Student: One serine stands out at this site, the one that holds the phosphopantetheine arm in acyl carrier proteins. The target is the tetracenomycin polyketide synthase acyl carrier protein from Streptomyces: MPQIGLPRLVEIIRECAGDPDERDLDGDILDVTYQDLGYDSIALLEISAKLEQDLGVSIPGEELKTPRHTLHLVNTETAGEVA

The starting design is a 94-residue minibinder: SPPGKAAALEAIRTFMKTGKVSKEAKDVIADLIYAGQVDVVKEALEEVVLSEKTKAKLDKLTKTMKAEYASGNLTRKMAEHAVNAIFENLANDN

Modelled complex:
Amino acid sequence: MPQIGLPRLVEIIRECAGDPDERDLDGDILDVTYQDLGYDSIALLEISAKLEQDLGVSIPGEELKTPRHTLHLVNTETAGEVA
Amino acid sequence: SPPGKAAALEAIRTFMKTGKVSKEAKDVIADLIYAGQVDVVKEALEEVVLSEKTKAKLDKLTKTMKAEYASGNLTRKMAEHAVNAIFENLANDN
Repeated sequence: MPQIGLPRLVEIIRECAGDPDERDLDGDILDVTYQDLGYDSIALLEISAKLEQDLGVSIPGEELKTPRHTLHLVNTETAGEVA
Repeated sequence: SPPGKAAALEAIRTFMKTGKVSKEAKDVIADLIYAGQVDVVKEALEEVVLSEKTKAKLDKLTKTMKAEYASGNLTRKMAEHAVNAIFENLANDN
């Protein structure tokens, strides 16, 4: 699986769920939860499906916590096993 | 005009055949979701053959949409996200 960084993850999120209303994705977001970034339950389900489509990893939307956690899952083989 | 079930089904069937869905078709489905007609969209999804994994993901999405509508929290932006999630899950049904 290809290794990705925060810029690629942010690009994917913007393409599907967009920027949150109250927070800037260009800041220090690695350890901010998606809920604290402003993403609702439907947006997380959208992001989950987009990650699967673009990266081939199956992370349930309820398991999306922080960008750092997502990058760890995507960049290791364990992301495919969560499917 | 008549309820949008036929339009939703046509968009879904076209997508399953071609991999493409127009903005106009997405907007029709978003209108249905925003109006609280999630069951109409669910019925259209039930008319196509999908894997059990995809059915479970779509069921979770439709339950989430219904809950947000019932709570008064469903915005138009959320309905658009839901439509995108529907087609992303359909694309992942391979």

How do they meet?

Tutor: Binder helices 4 and 5 lie against the target helix running from that serine, S41, to Q53. All structures here are predicted, and the outcomes are computed from their interfaces, not measured.

Student: The first trial is E46D in binder helix 3, where the glutamate has no steady target contact. What happens?

Tutor: It is predicted to be neutral. The aspartate makes no steady contact either, and the starting design stays.

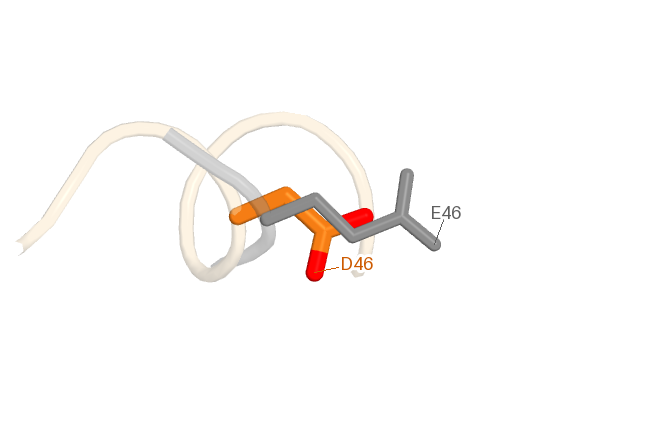
Binder mutation E46D, old side chain gray and new orange; target residues, blue in close-ups, are too distant to appear. Only one of the repeated predictions is pictured each time, with dashes for its possible hydrogen bonds; the text goes by what most predictions agree on, which may be fewer bonds.

Student: What about E68D/A91L? Binder E68 hydrogen-bonds to target S41, and A91 grazes target Q53.

Tutor: Computed binding is about level, so neither is kept. D68 only brushes target S41 and I42, while L91 rests against Q53. A loss and a gain may cancel.

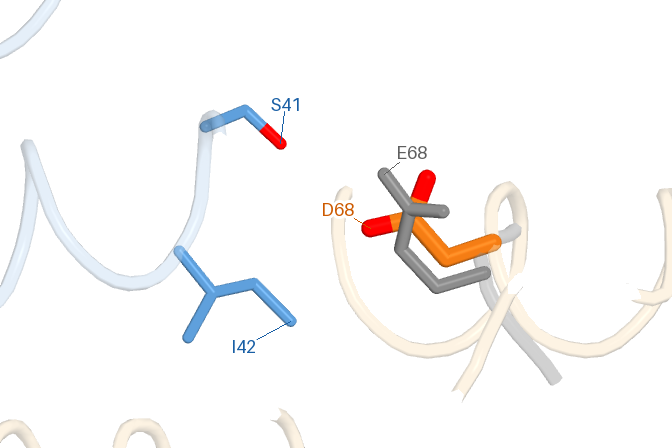
E68D beside target S41 and I42.

Student: And K60V? This helix 4 lysine lies against target L45 and forms a salt bridge with target E62.

Tutor: Computed binding goes up sharply, making this the best design so far. V60 gives up the salt bridge but keeps L45, and binder T64 gains contact with target S41. A compact, branched hydrophobic group probably fits the leucine better than a long, flexible chain.

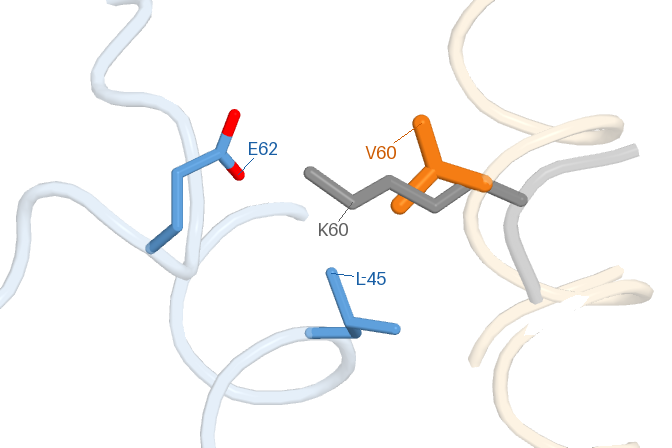
K60V with target L45 and E62.

Student: With V60 carried forward, what does H81M/N89Y do? Binder H81 touches target A17 and E46, hydrogen-bonding to E46 and the C16 backbone. N89 just reaches target A49.

Tutor: The pair comes out far behind in the prediction, with no reliable bound arrangement. Methionine cannot replace the histidine's hydrogen bonds, though the bulky tyrosine could also be responsible.

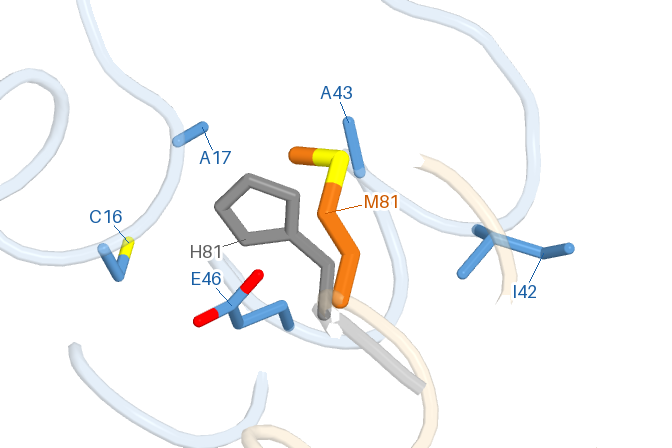
H81M among target C16, A17, I42, A43 and E46.

Student: How does E88H/A91D fare? Binder E88 sits against target A49 and K50, and A91 is at the edge of target Q53.

Tutor: It is predicted to be neutral and is not kept. Both new residues hydrogen-bond to Q53, and H88 retains A49 but loses K50. Exposed hydrogen bonds may gain little because water competes for them.

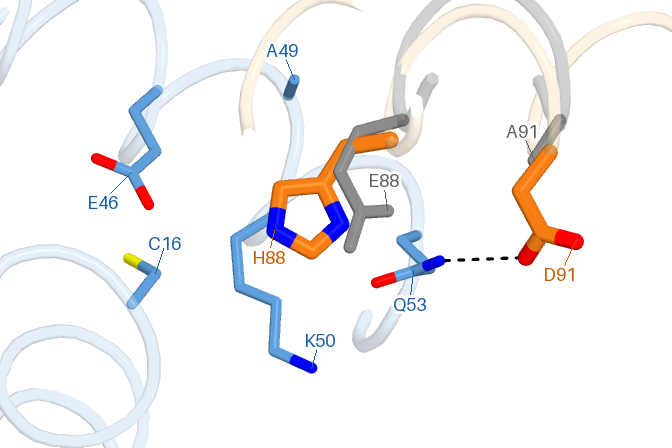
E88H/A91D with target C16, E46, A49, K50 and Q53.

Student: What of E68K, at the binder's hydrogen bond to target S41?

Tutor: Computed binding goes down steeply, and the binder cannot be placed with confidence. A lysine side chain cannot accept a hydrogen bond from serine. Aspartate was tolerated alongside A91L without that bond, however, so the reversed charge or added length may matter more.

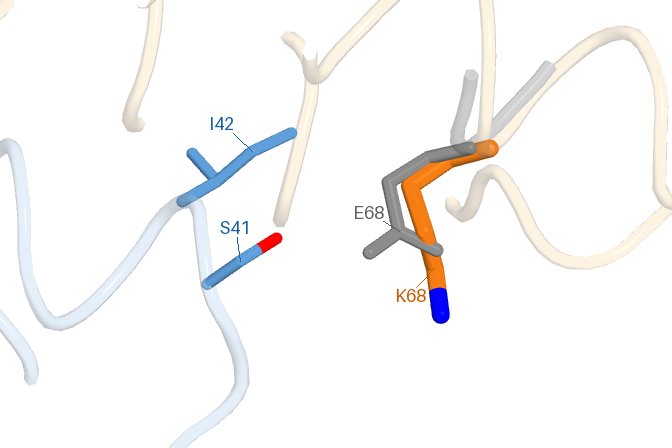
E68K laid onto the earlier design's pose, near target S41 and I42.

Student: Next is K57R/N89Q. Binder K57 forms a salt bridge with target E52, and N89 lightly touches target A49.

Tutor: That is predicted to be strongly deleterious. Yet R57 keeps the bridge and adds a hydrogen bond to target S48, while Q89 settles against A49. The contacts do not explain this result.

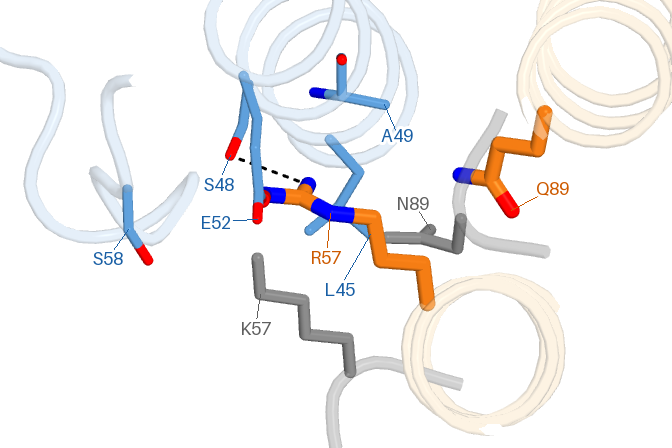
K57R/N89Q with target L45, S48, A49, E52 and S58.

Student: And H81K, replacing the histidine that meets target C16, A17 and E46?

Tutor: It comes out far behind in the prediction, without a dependable pose. Lysine could in principle pair with target E46, so the site seems to need the ring's shape and hydrogen-bonding geometry more than a positive charge.

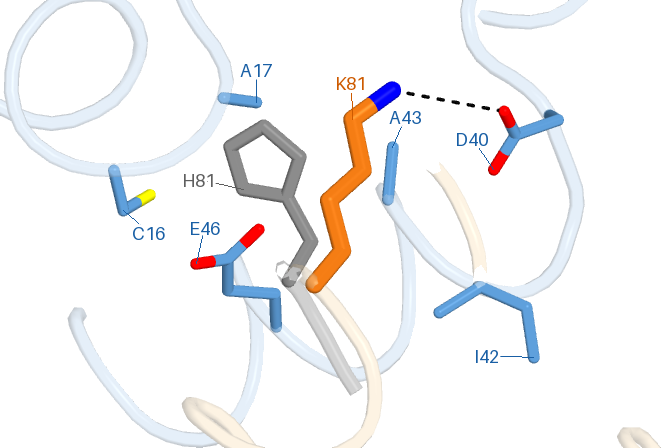
H81K among target C16, A17, D40, I42, A43 and E46.

Student: What does V60M do, where the valine rests on target L45?

Tutor: Computed binding goes down a long way. M60 still touches L45, so the contacts alone give no explanation. Methionine is long and flexible like the original lysine, which suggests that compact shape matters here as well as hydrophobicity.

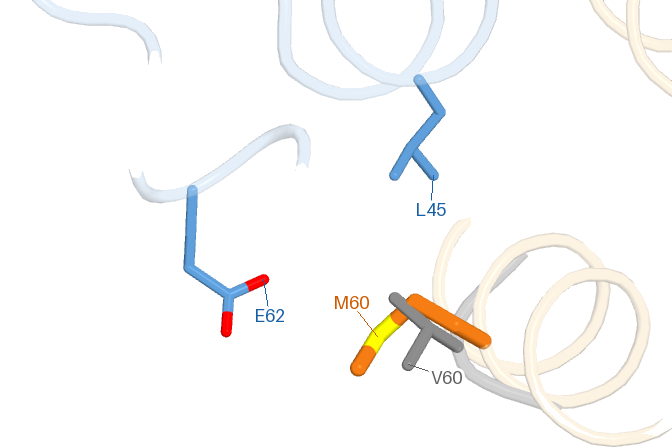
V60M with target L45 and E62.

Student: How about K53H/M65H? Binder K53 has a salt bridge to target E52, and M65 skims target I42.

Tutor: The pair is predicted to be highly deleterious, and no convincing complex emerges. A mostly uncharged histidine would replace the bridging lysine poorly, and a polar ring at 65 might disturb packing. Their effects cannot be separated.

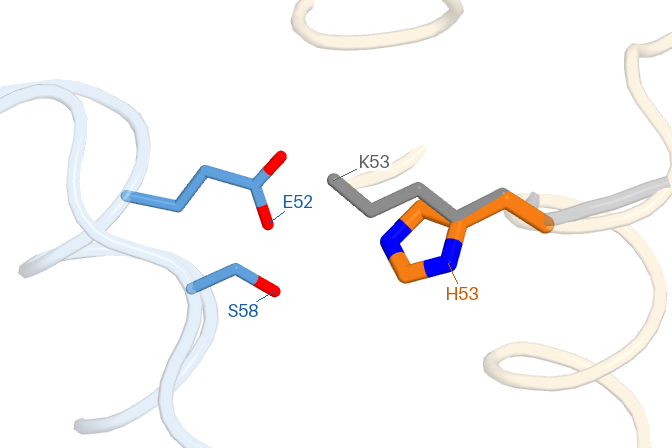
K53H laid onto the earlier design's pose, near target E52 and S58.

Student: And K57N/L61F? Binder K57 pairs with target E52, while L61 leans on target L45.

Tutor: This variant falls far behind in the prediction, and its placement is uncertain. Asparagine cannot form the salt bridge, and phenylalanine may crowd L45. Either or both could be the cause.

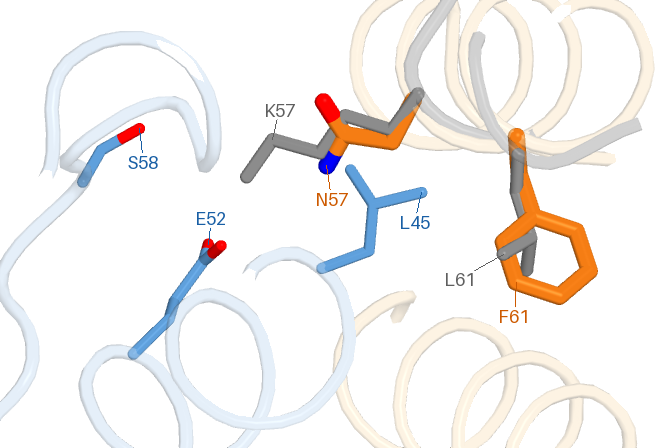
K57N/L61F with target L45, E52 and S58.

Student: What happens with A6E, in binder helix 1, where the alanine has no lasting target contact?

Tutor: Computed binding is essentially unchanged. E6 also stays clear of the target, which probably explains it. K60V alone remains the best design so far.

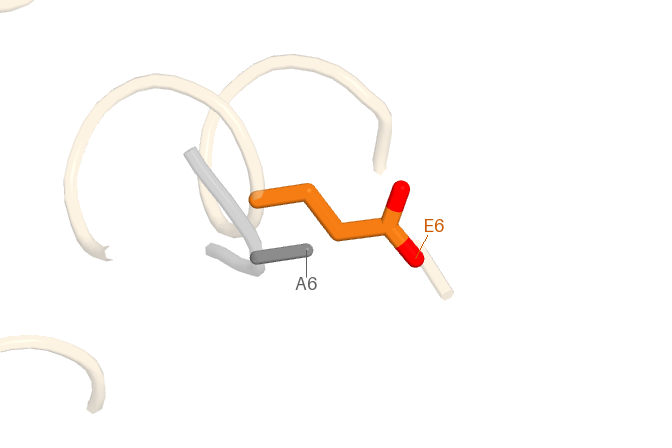
A6E, with no target residue near enough to draw.

Student: Then H81Y/N92Q? Binder H81 bonds to target C16 and E46. N92 hydrogen-bonds to the target's A49 backbone and contacts its E52 and Q53.

Tutor: Computed binding goes down heavily, and the binder adopts another pose. Y81 bonds to the target's S41 backbone and touches its S41, L44, L45, G61 and E62, while Q92 has no stable contact. Tyrosine may not fit the histidine's site, though this trial cannot apportion the loss.

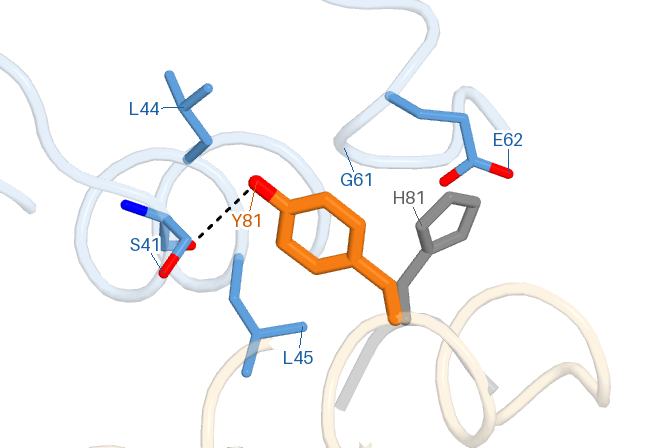
H81Y with the old binder laid onto the new pose, near target S41, L44, L45, G61 and E62.

Student: What about A82I? That binder alanine makes only glancing contact with target I42.

Tutor: It is predicted to be strongly deleterious, with no trustworthy pose. There may be room only for a small residue, and isoleucine is also less favorable in a helix than alanine.

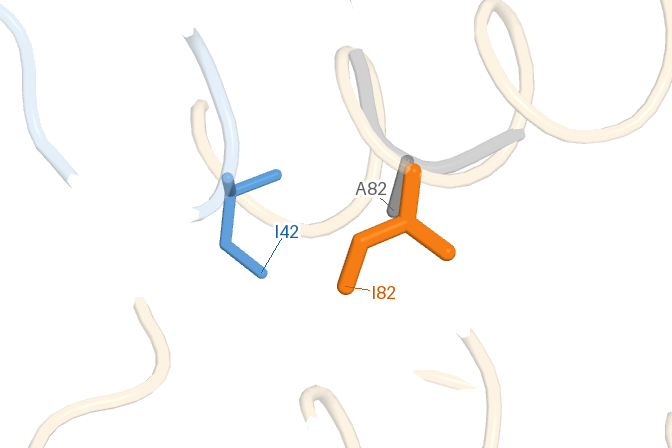
A82I beside target I42.

Student: And H81Y by itself, at the contact with target C16, A17 and E46?

Tutor: It comes out far behind in the prediction. The pose shifts again, with Y81 bonding to the target's S41 backbone and lying against its L45, G61 and E62. This mutation is therefore sufficient without N92Q, probably because the larger ring cannot reproduce the histidine's bonds.

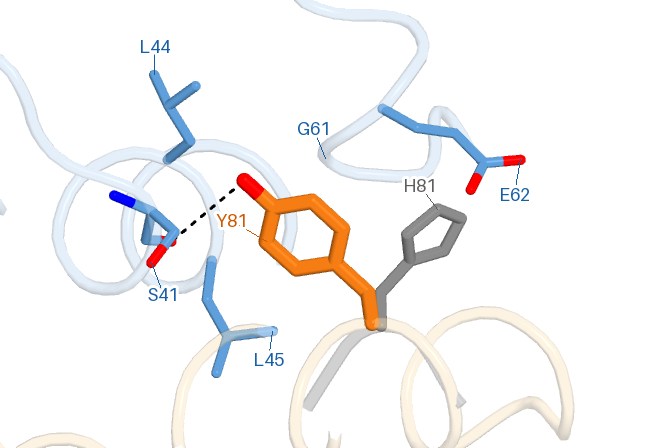
H81Y with the old binder laid onto the new pose, near target S41, L45, G61 and E62.

Student: How does E46D/E88L fare? The binder's own E46 has no steady target contact, and its E88 lies against target A49 and K50.

Tutor: The pair is predicted to be strongly beneficial, and both mutations join V60 in the best design so far. D46 remains off the interface, while L88 covers A49 and K50. E46D alone was neutral in the starting design, so leucine is the likely cause. It plausibly suits the alanine's methyl group and the lysine's hydrocarbon stem better than glutamate or histidine does.

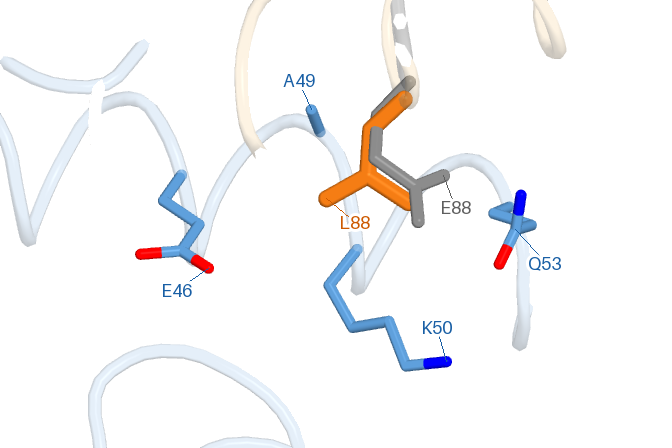
E88L with target E46, A49, K50 and Q53.

Student: From there, what does M78Y/L88P do? Binder M78 contacts target D40 and I42, and L88 contacts target A49 and K50.

Tutor: Computed binding goes down sharply, leaving no well-defined complex. Proline probably disrupts helix 5, and tyrosine may be too bulky beside I42, but neither is tested alone.

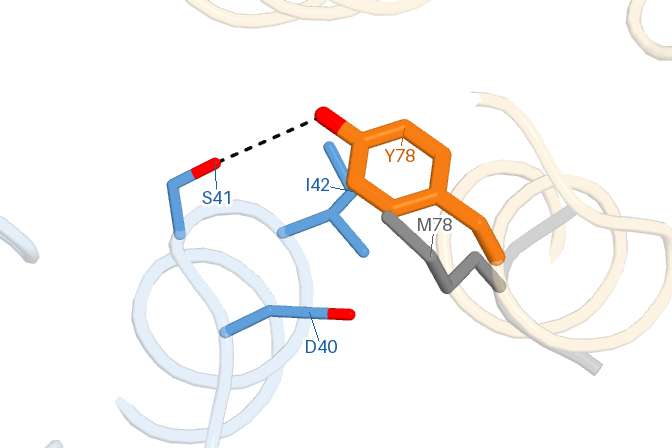
M78Y beside target D40, S41 and I42.

Student: Which design is best overall?

Tutor: E46D/K60V/E88L, which comes out far ahead of the start in the prediction and has a confidently modelled interface. Its sequence is: SPPGKAAALEAIRTFMKTGKVSKEAKDVIADLIYAGQVDVVKEALDEVVLSEKTKAKLDVLTKTMKAEYASGNLTRKMAEHAVNAIFLNLANDN

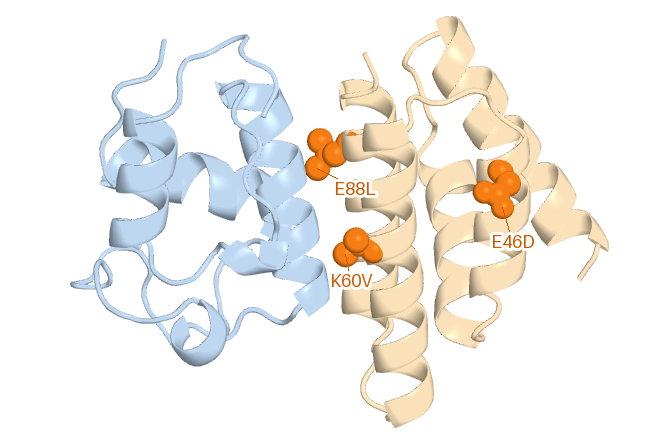
The final complex, target pale blue and binder pale orange, with side chains that differ from the start as orange spheres.

Student: What does this target want from a binder?

Tutor: The predictions favor closely fitting hydrophobic side chains along its exposed helix. Binder V60, L61 and T64 gather around target L45, with compact valine preferred to lysine or methionine at 60. Binder M78 and a small A82 meet target I42, and leucine at 88 covers target A49 and K50.

They also favor keeping particular polar partners. The clearest is histidine at binder 81, bonding to target E46 and the C16 backbone, with binder N84 and A85 also meeting that glutamate. An acidic residue at 68 faces target S41, lysines at 53 and 57 pair with target E52, and N92 bonds to the target's A49 backbone, although 53, 57 and 92 are changed only in double mutations.

The predictions argue against lysine at 68 or 81 despite the target's acidity, against tyrosine at 81 or isoleucine at 82, and probably against proline within helix 5. They favor a side chain that fits its local patch over one that merely adds polar contacts.